Designing a minibinder for ribosomal protein bS20

The binder covers a mostly helical surface of bacterial small ribosomal subunit protein bS20, where lysines and arginines lie among hydrophobic side chains beside a short loop.

Target sequence: MPNIRSAEKQLRASRRKAERNKAAISRIKTETKKFLMYLNAKDVNSAKTQISLVSSLLDKAAKKNIIHSNTASRKKSRLMKKLSLVESQSSATQA

The starting binder has 84 residues and two helices: DEERERLEQERAMLEYDIEDDADDIPLNVVGIANTARELAEGDGITAEQAMREIRAYAKMIDSNVRRIARHLRALERVEERLRQ

Folding the sequences together gives this model.
Amino acid sequence: MPNIRSAEKQLRASRRKAERNKAAISRIKTETKKFLMYLNAKDVNSAKTQISLVSSLLDKAAKKNIIHSNTASRKKSRLMKKLSLVESQSSATQA
Amino acid sequence: DEERERLEQERAMLEYDIEDDADDIPLNVVGIANTARELAEGDGITAEQAMREIRAYAKMIDSNVRRIARHLRALERVEERLRQ
């Protein structure tokens, strides 16, 4: 019955990988929510710092094949566009 | 075994993409509402600027919906493969 023990070892390894992937995704969600919170508060400086962190986490997740590289690129672009809209309101305002 | 693991990973990636787009829609709706309120309150935004911003949010919502539909079809195909 060597295949049963090998299958049990593979199952444990697969569970640990799934847990690490879930943690990486959870971290991305948490840090993205912080970025959006700063954006709603019009705190552009904190939002700029936070989007750099989120971008790094997205790039790492793509390198580890947790998300598609296209997914990472799209999410970064979308977050940057939301930041740009808020910056435009702050810097282009004319009274 | 390896094919099943790859299909399960692809399912997880598709589910993430769908959830990400779905979560984005309410944020874009709030963006529209905030822009309209700023215009109505005279917060230094012109009607032309407000219209450009509202159109940008609407375009993002359109992209969200189209991608959800596309990924739901891809998810159906992955789930069919997993039943085999």
């Amino acid at each position: 019955m060597p295949n049963i023990r090998s299958a049990e070892k593979q199952l444990r390894a697969s569970r640990r990988k799934a847990e690490r992937n879930k943690a990486a995704i959870s971290r991305i969600k948490t840090e993205t929510k912080k970025f959006l919170m700063y954006l709603n508060a019009k705190d552009v400086n904190s939002a700029k710092t936070q989007i750099s962190l989120v971008s790094s986490l997205l790039d790492k997740a793509a390198k580890k094949n947790i998300i598609h590289s296209n997914t990472a690129s799209r999410k970064k672009s979308r977050l940057m566009k939301k930041l740009s809209l808020v910056e435009s309101q702050s810097s282009a305002t004319q009274a | 075994d390896e094919e099943r693991e790859r299909l399960e990973q692809e399912r997880a990636m598709l589910e993430y993409d769908i959830e990400d787009d779905a979560d984005d829609i309410p944020l874009n709706v709030v963006g529209i509402a905030n822009t309209a309120r700023e215009l109505a309150e005279g917060d230094g935004i012109t009607a032309e600027q407000a219209m450009r911003e509202i159109r940008a949010y609407a375009k993002m919502i359109d992209s969200n919906v189209r991608r959800i539909a596309r990924h739901l079809r891809a998810l159906e195909r992955v789930e069919e493969r997993l039943r085999q």

Structures and outcomes here come from a computer model's assessment of the interface, not from measurement. Each mutant is made from the current lead, the best design so far, and compared with it. All edits are in the binder.

What does N64→Q + R67→S do in helix 2?

Prediction: The modelled interaction gets much weaker. In the starting binder, N64 grazes target R78, and R67 rests against target R74 despite their like charges. The mutant cannot be placed reliably, so its contacts offer no explanation.

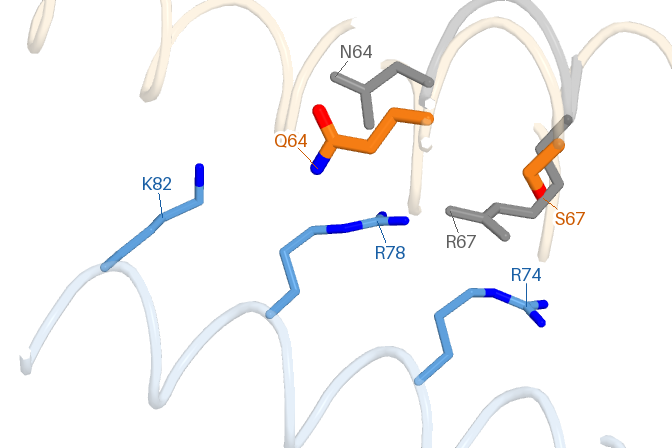
N64→Q + R67→S overlaid on the starting pose near target R74, R78 and K82, with old side chains gray, new ones orange and target residues blue. Each close-up shows one of several predicted models, with close polar atoms joined by dashes; the discussion ignores those that don't recur across predictions.

How does M13→K + E53→L fare, with an edit in each helix?

Prediction: It comes out ahead and becomes the current lead. Binder K13 keeps methionine's packing against target loop residues N65 to H68 and adds a hydrogen bond to N65. Binder L53 trades a hydrogen bond to target Q89 for packing against L85 and Q89. Either edit could be responsible.

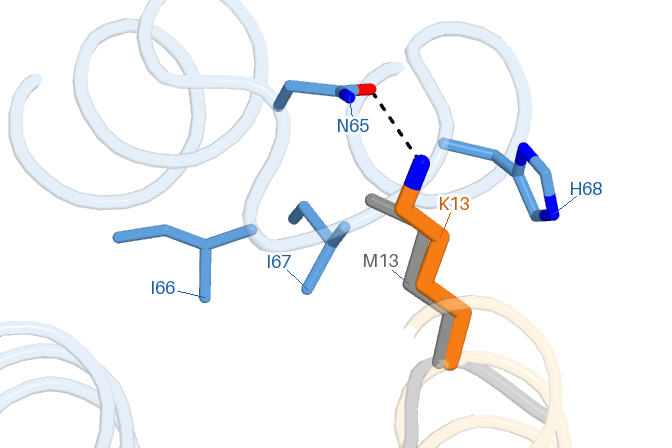
M13→K beside target N65, I66, I67 and H68.

What follows from D24→K + E38→R in helix 1?

Prediction: Computed affinity falls sharply. In the current lead, D24 forms salt bridges with target R78 and K82, while E38 pairs with target K42 and hydrogen-bonds to Q89. The mutant has no dependable pose, plausibly because positive charges now face a positive surface.

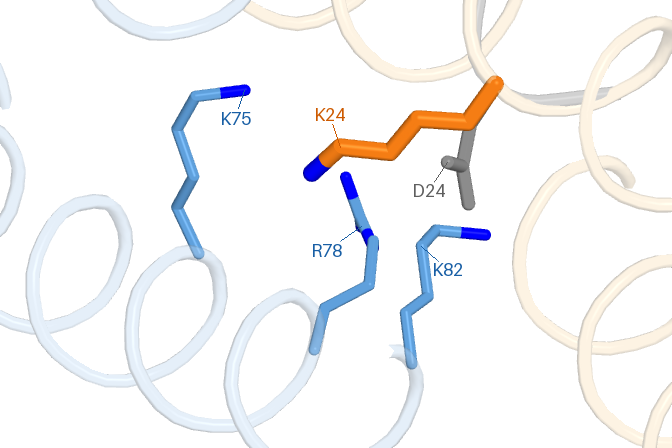
D24→K overlaid on the earlier pose near target K75, R78 and K82.

Does G44→L in the binder's loop make a difference?

Prediction: Modelled affinity is about the same, and the edit is not kept. Glycine has no lasting target contact, and leucine only brushes target T93.

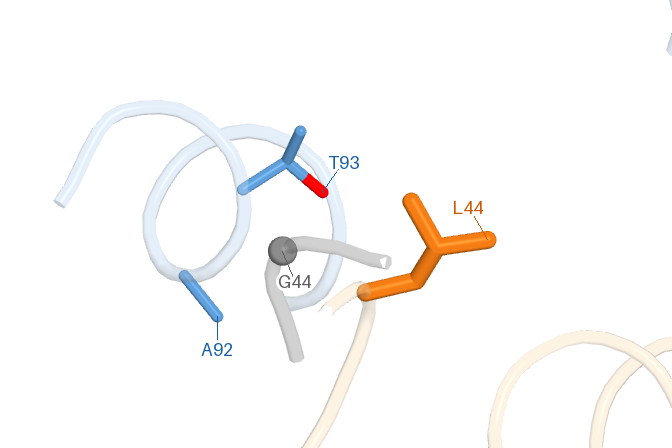
G44→L near target A92 and T93.

What happens with Y16→R + L27→S in helix 1?

Prediction: This mutant comes out far behind, with its placement uncertain. Binder Y16 normally lies against target I25, I67 and T71, and binder L27 against target L36. Polar replacements probably suit these largely hydrophobic patches poorly, though the two effects cannot be separated.

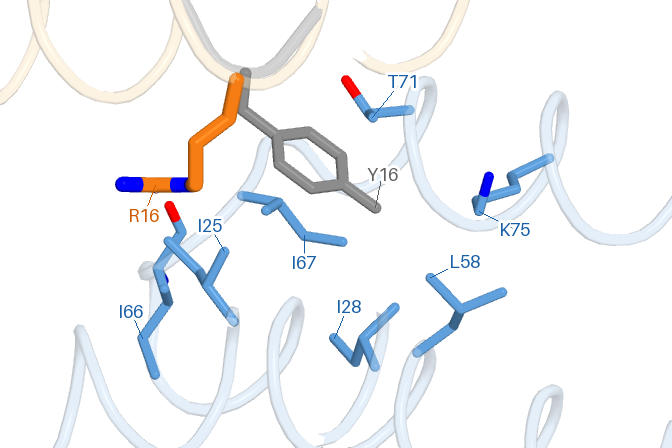
Y16→R overlaid on the earlier pose near target I25, I67 and T71.

How does N28→E + Y57→I compare?

Prediction: Expected affinity decreases. In helix 1, E28 replaces a hydrogen bond to target K82 with salt bridges to R78 and K82. In helix 2, however, I57 loses tyrosine's contact with target L85, and elsewhere binder D24 stops packing against target R78. The lost packing may outweigh the added charge pairs.

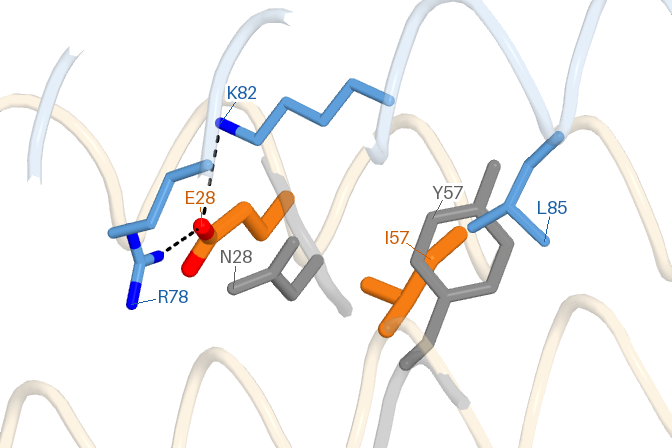
N28→E + Y57→I with target R78, K82 and L85.

What is the effect of E10→Q + T35→S in helix 1?

Prediction: The modelled interaction gets weaker. Binder E10's hydrogen bond to target H68 disappears, as does binder T35's light touch on target Q89. Removing a negative charge near this basic target may matter, but neither edit is tested alone.

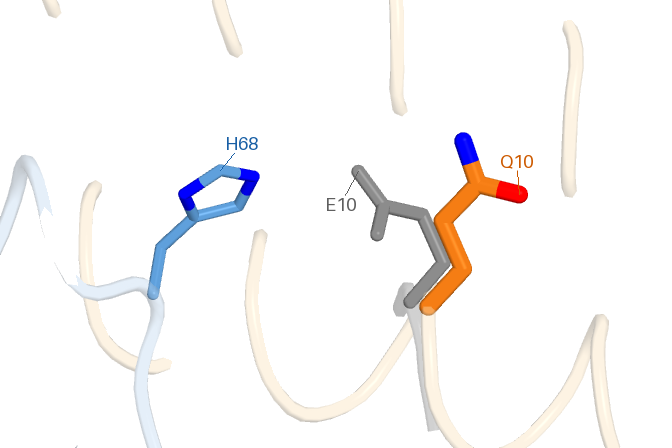
E10→Q beside target H68.

What does D24→N do by itself?

Prediction: Computed affinity falls steeply. Asparagine is about the size of aspartate but neutral, and it merely grazes target K82, where aspartate bridges both R78 and K82. Binder D17 also loses its salt bridge to target R74. The negative charge at position 24 appears to anchor this region.

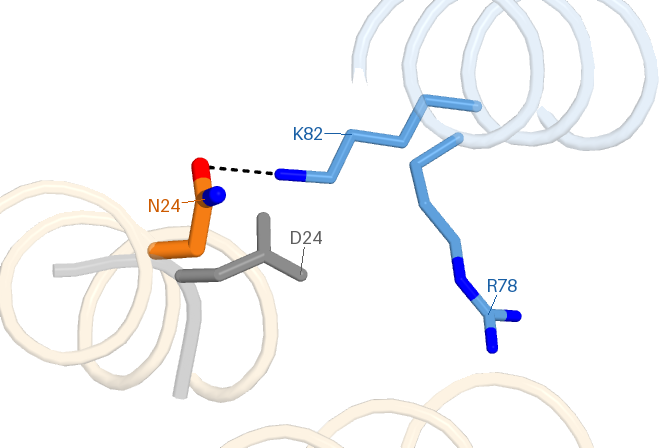
D24→N with target R78 and K82.

And D17→A, also in helix 1?

Prediction: Modelled affinity rises, making this the current lead. Aspartate hydrogen-bonds to target T71 and pairs with R74, whereas alanine only skims T71. These contacts do not explain the gain. Perhaps the aspartate's bonds fail to repay the cost of stripping away its water.

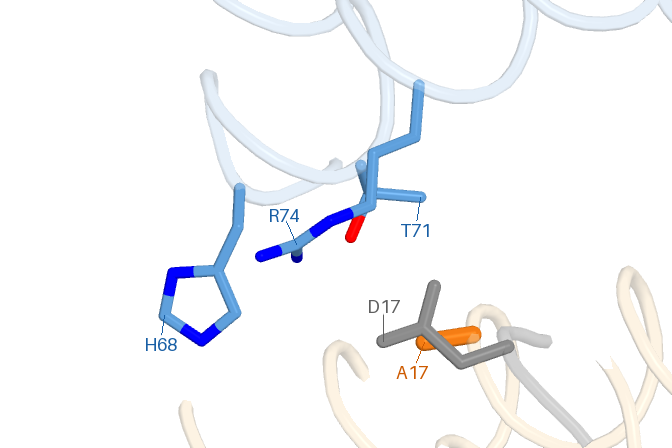
D17→A near target H68, T71 and R74.

Where does D24→N + I45→Y land?

Prediction: It lands far behind, without a trustworthy pose. In the current lead, loop residue I45 makes only glancing contact with target Q89. Neutralizing binder D24, the partner of target R78 and K82, is probably enough to explain the result, given that edit's effect alone.

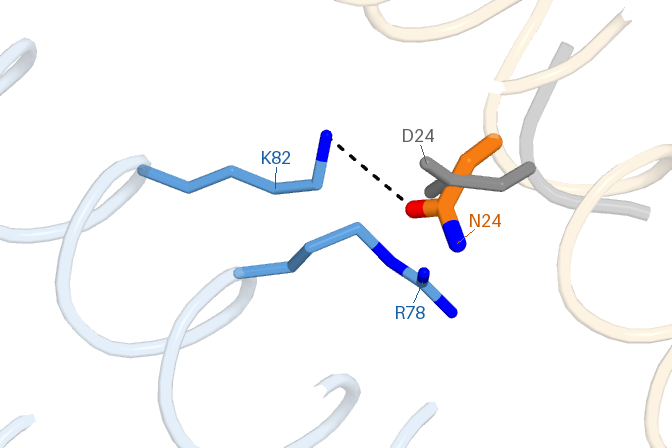
D24→N beside target R78 and K82.

What comes of N28→R + L53→F?

Prediction: Expected affinity decreases greatly, and the model cannot settle on a placement. Binder N28 normally hydrogen-bonds to target K82, and binder L53 sits against target L85. Arginine could repel the lysine, or phenylalanine could be too bulky for its site.

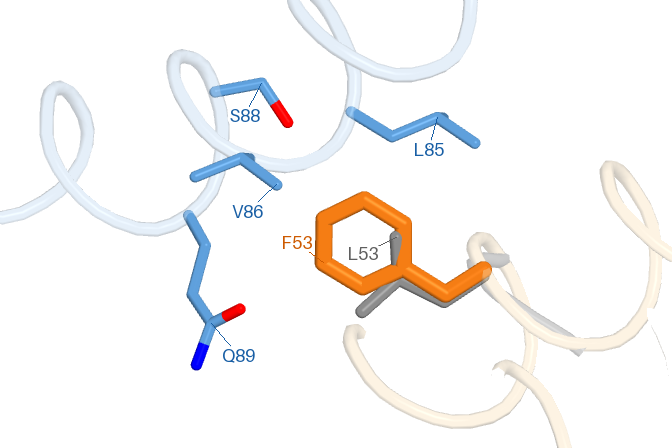
L53→F overlaid on the earlier pose near target L85, V86, S88 and Q89.

How does the design respond to D43→E + R67→M?

Prediction: The modelled interaction gets stronger, and this mutant becomes the current lead. Binder M67 still lies against target R74 but no longer puts a positive charge near R74 and R78. Target R74 also gains a salt bridge from binder D21 and a hydrogen bond from binder S63. Since loop residue E43 scarcely reaches target T93, relief of repulsion is the likelier cause, though it is not isolated.

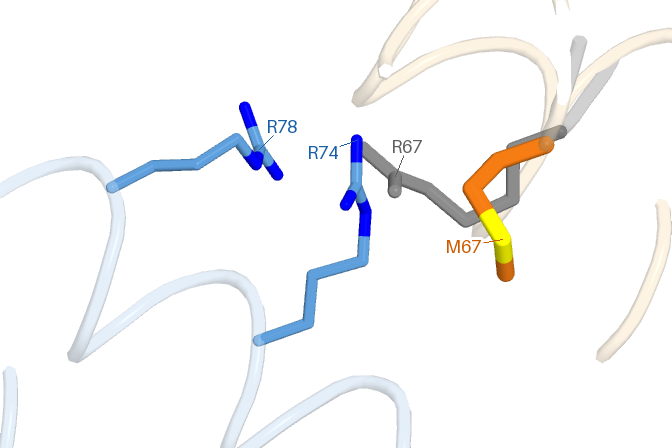
R67→M with target R74 and R78.

What about G31→F in helix 1?

Prediction: Computed affinity holds roughly steady, so the current lead stays. Phenylalanine reaches target L39 where glycine has no stable contact, and binder E38 pairs with target K42. Additional contacts do not always bring a gain.

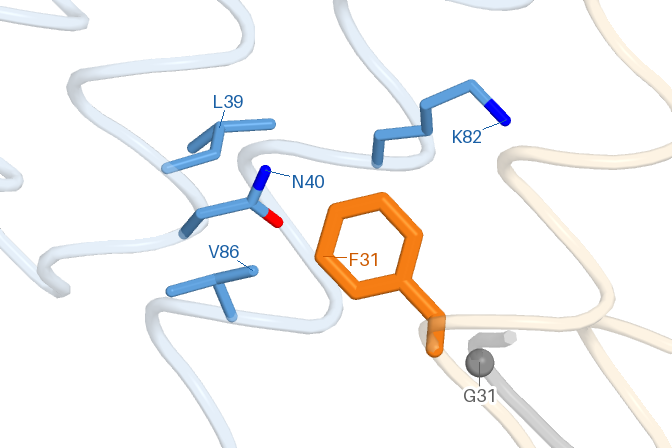
G31→F near target L39, N40, K82 and V86.

Does S63→N in helix 2 change the picture?

Prediction: The mutant comes out about level and is set aside. Serine's hydrogen bond to target R74 gives way to a faint contact, suggesting that this bond contributes little.

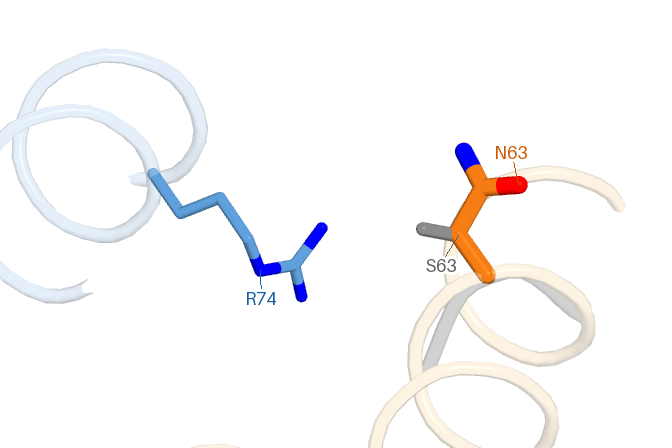
S63→N beside target R74.

How does G31→F + M60→Q perform?

Prediction: Modelled affinity is essentially unchanged, and neither edit is kept. Binder F31 lies against target L39 and K82. In helix 2, Q60 exchanges methionine's packing on target K81 for hydrogen bonds to K82 and the backbone of R78, possibly an even trade.

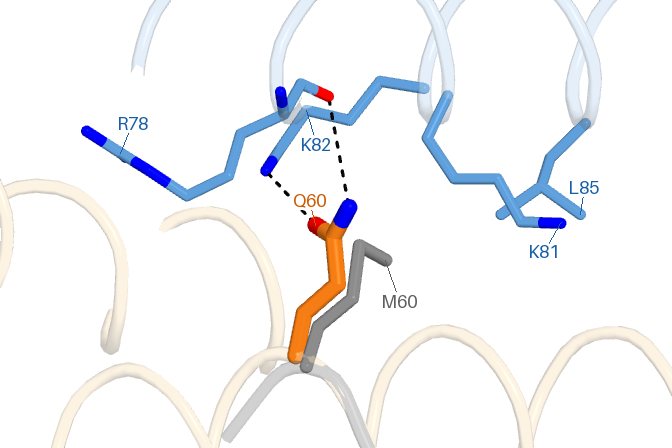
M60→Q among target R78, K81, K82 and L85.

What results from E10→D + L27→P?

Prediction: Expected affinity stays much the same, as does the choice of current lead. The shorter D10 loses the hydrogen bond to target H68 but keeps its charge, and binder P27 maintains contact with target L36. Proline usually strains a helix, yet no net penalty shows here.

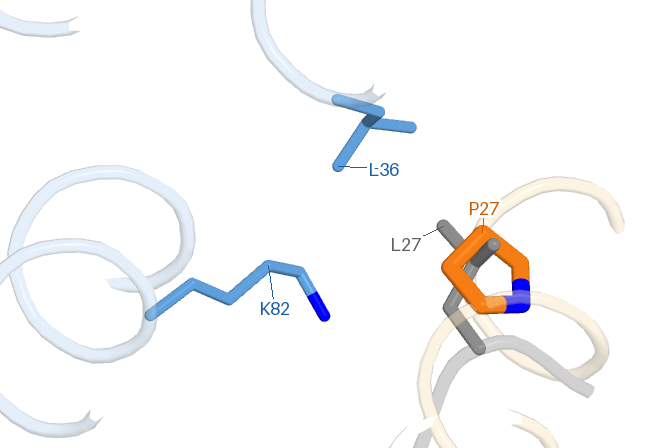
L27→P near target L36 and K82.

What does K13→R + D20→M do in helix 1?

Prediction: The modelled interaction gets weaker. Binder R13 still lies along the target loop but lacks the hydrogen bond to N65. Binder M20 meets target I28 and I67 in place of aspartate's salt bridges to K75 and R78. The pose shifts and binder D24 loses target R78, so disruption of the charge network is a plausible cause.

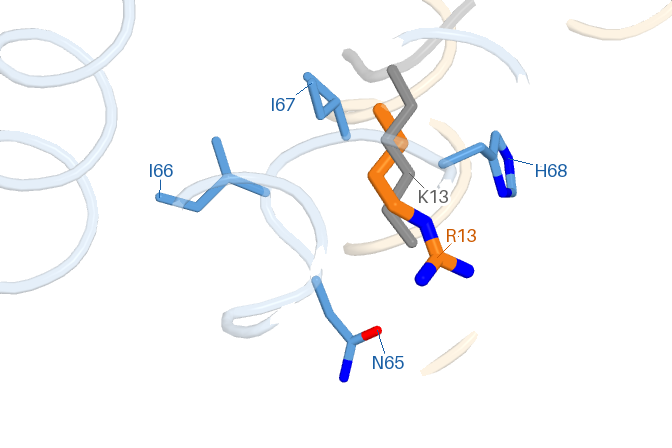
K13→R with target N65, I66, I67 and H68.

How does V78→T in helix 2 turn out?

Prediction: It roughly ties with the current lead and is not adopted. Neither side chain makes sustained contact with the target.

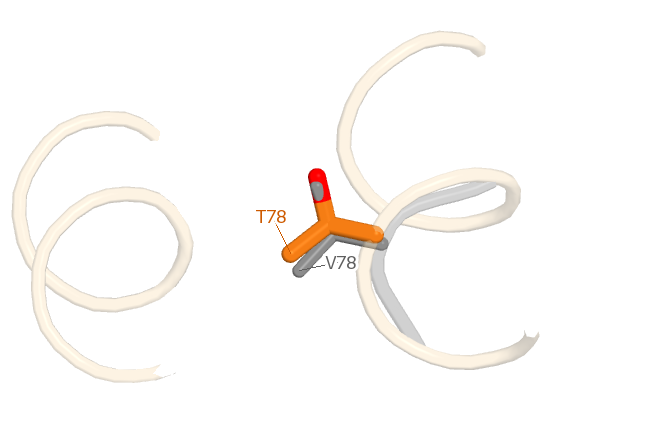
V78→T, with no target residue near enough to draw.

The best design overall carries M13→K + D17→A + D43→E + E53→L + R67→M. It comes out far ahead of the start in the prediction, with a confidently modelled interface.

Final sequence: DEERERLEQERAKLEYAIEDDADDIPLNVVGIANTARELAEGEGITAEQAMRLIRAYAKMIDSNVRMIARHLRALERVEERLRQ

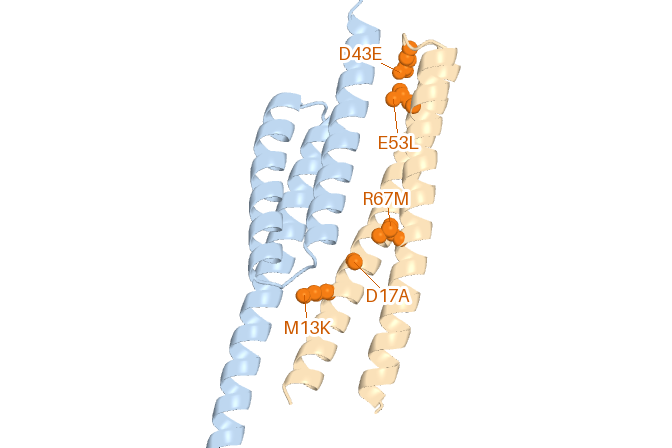
The final complex, with the target pale blue, the binder pale orange and side chains that differ from the start as orange spheres.

For this target, the predictions favor acidic side chains on helix 1 facing target R74, K75, R78 and K82. Binder D24 has the clearest support, with D20 and D21 in the same network. Acid is not favored everywhere, however, since alanine does better at binder position 17.

Around those charges, the favored design packs binder K13 along the target's N65 to H68 loop, aromatic Y16 against target I25 and I67, and L27 against target L36. On helix 2, hydrophobic L53 and Y57 cover target L85, and neutral M67 meets target R74. These preferences come from paired edits and are less certain individually.

The predictions argue against neutralizing binder D24 and, more tentatively, against adding positive charge opposite the target's basic cluster or giving up hydrophobic packing. Extra contacts from binder positions 31 and 44 bring no clear increase in predicted affinity.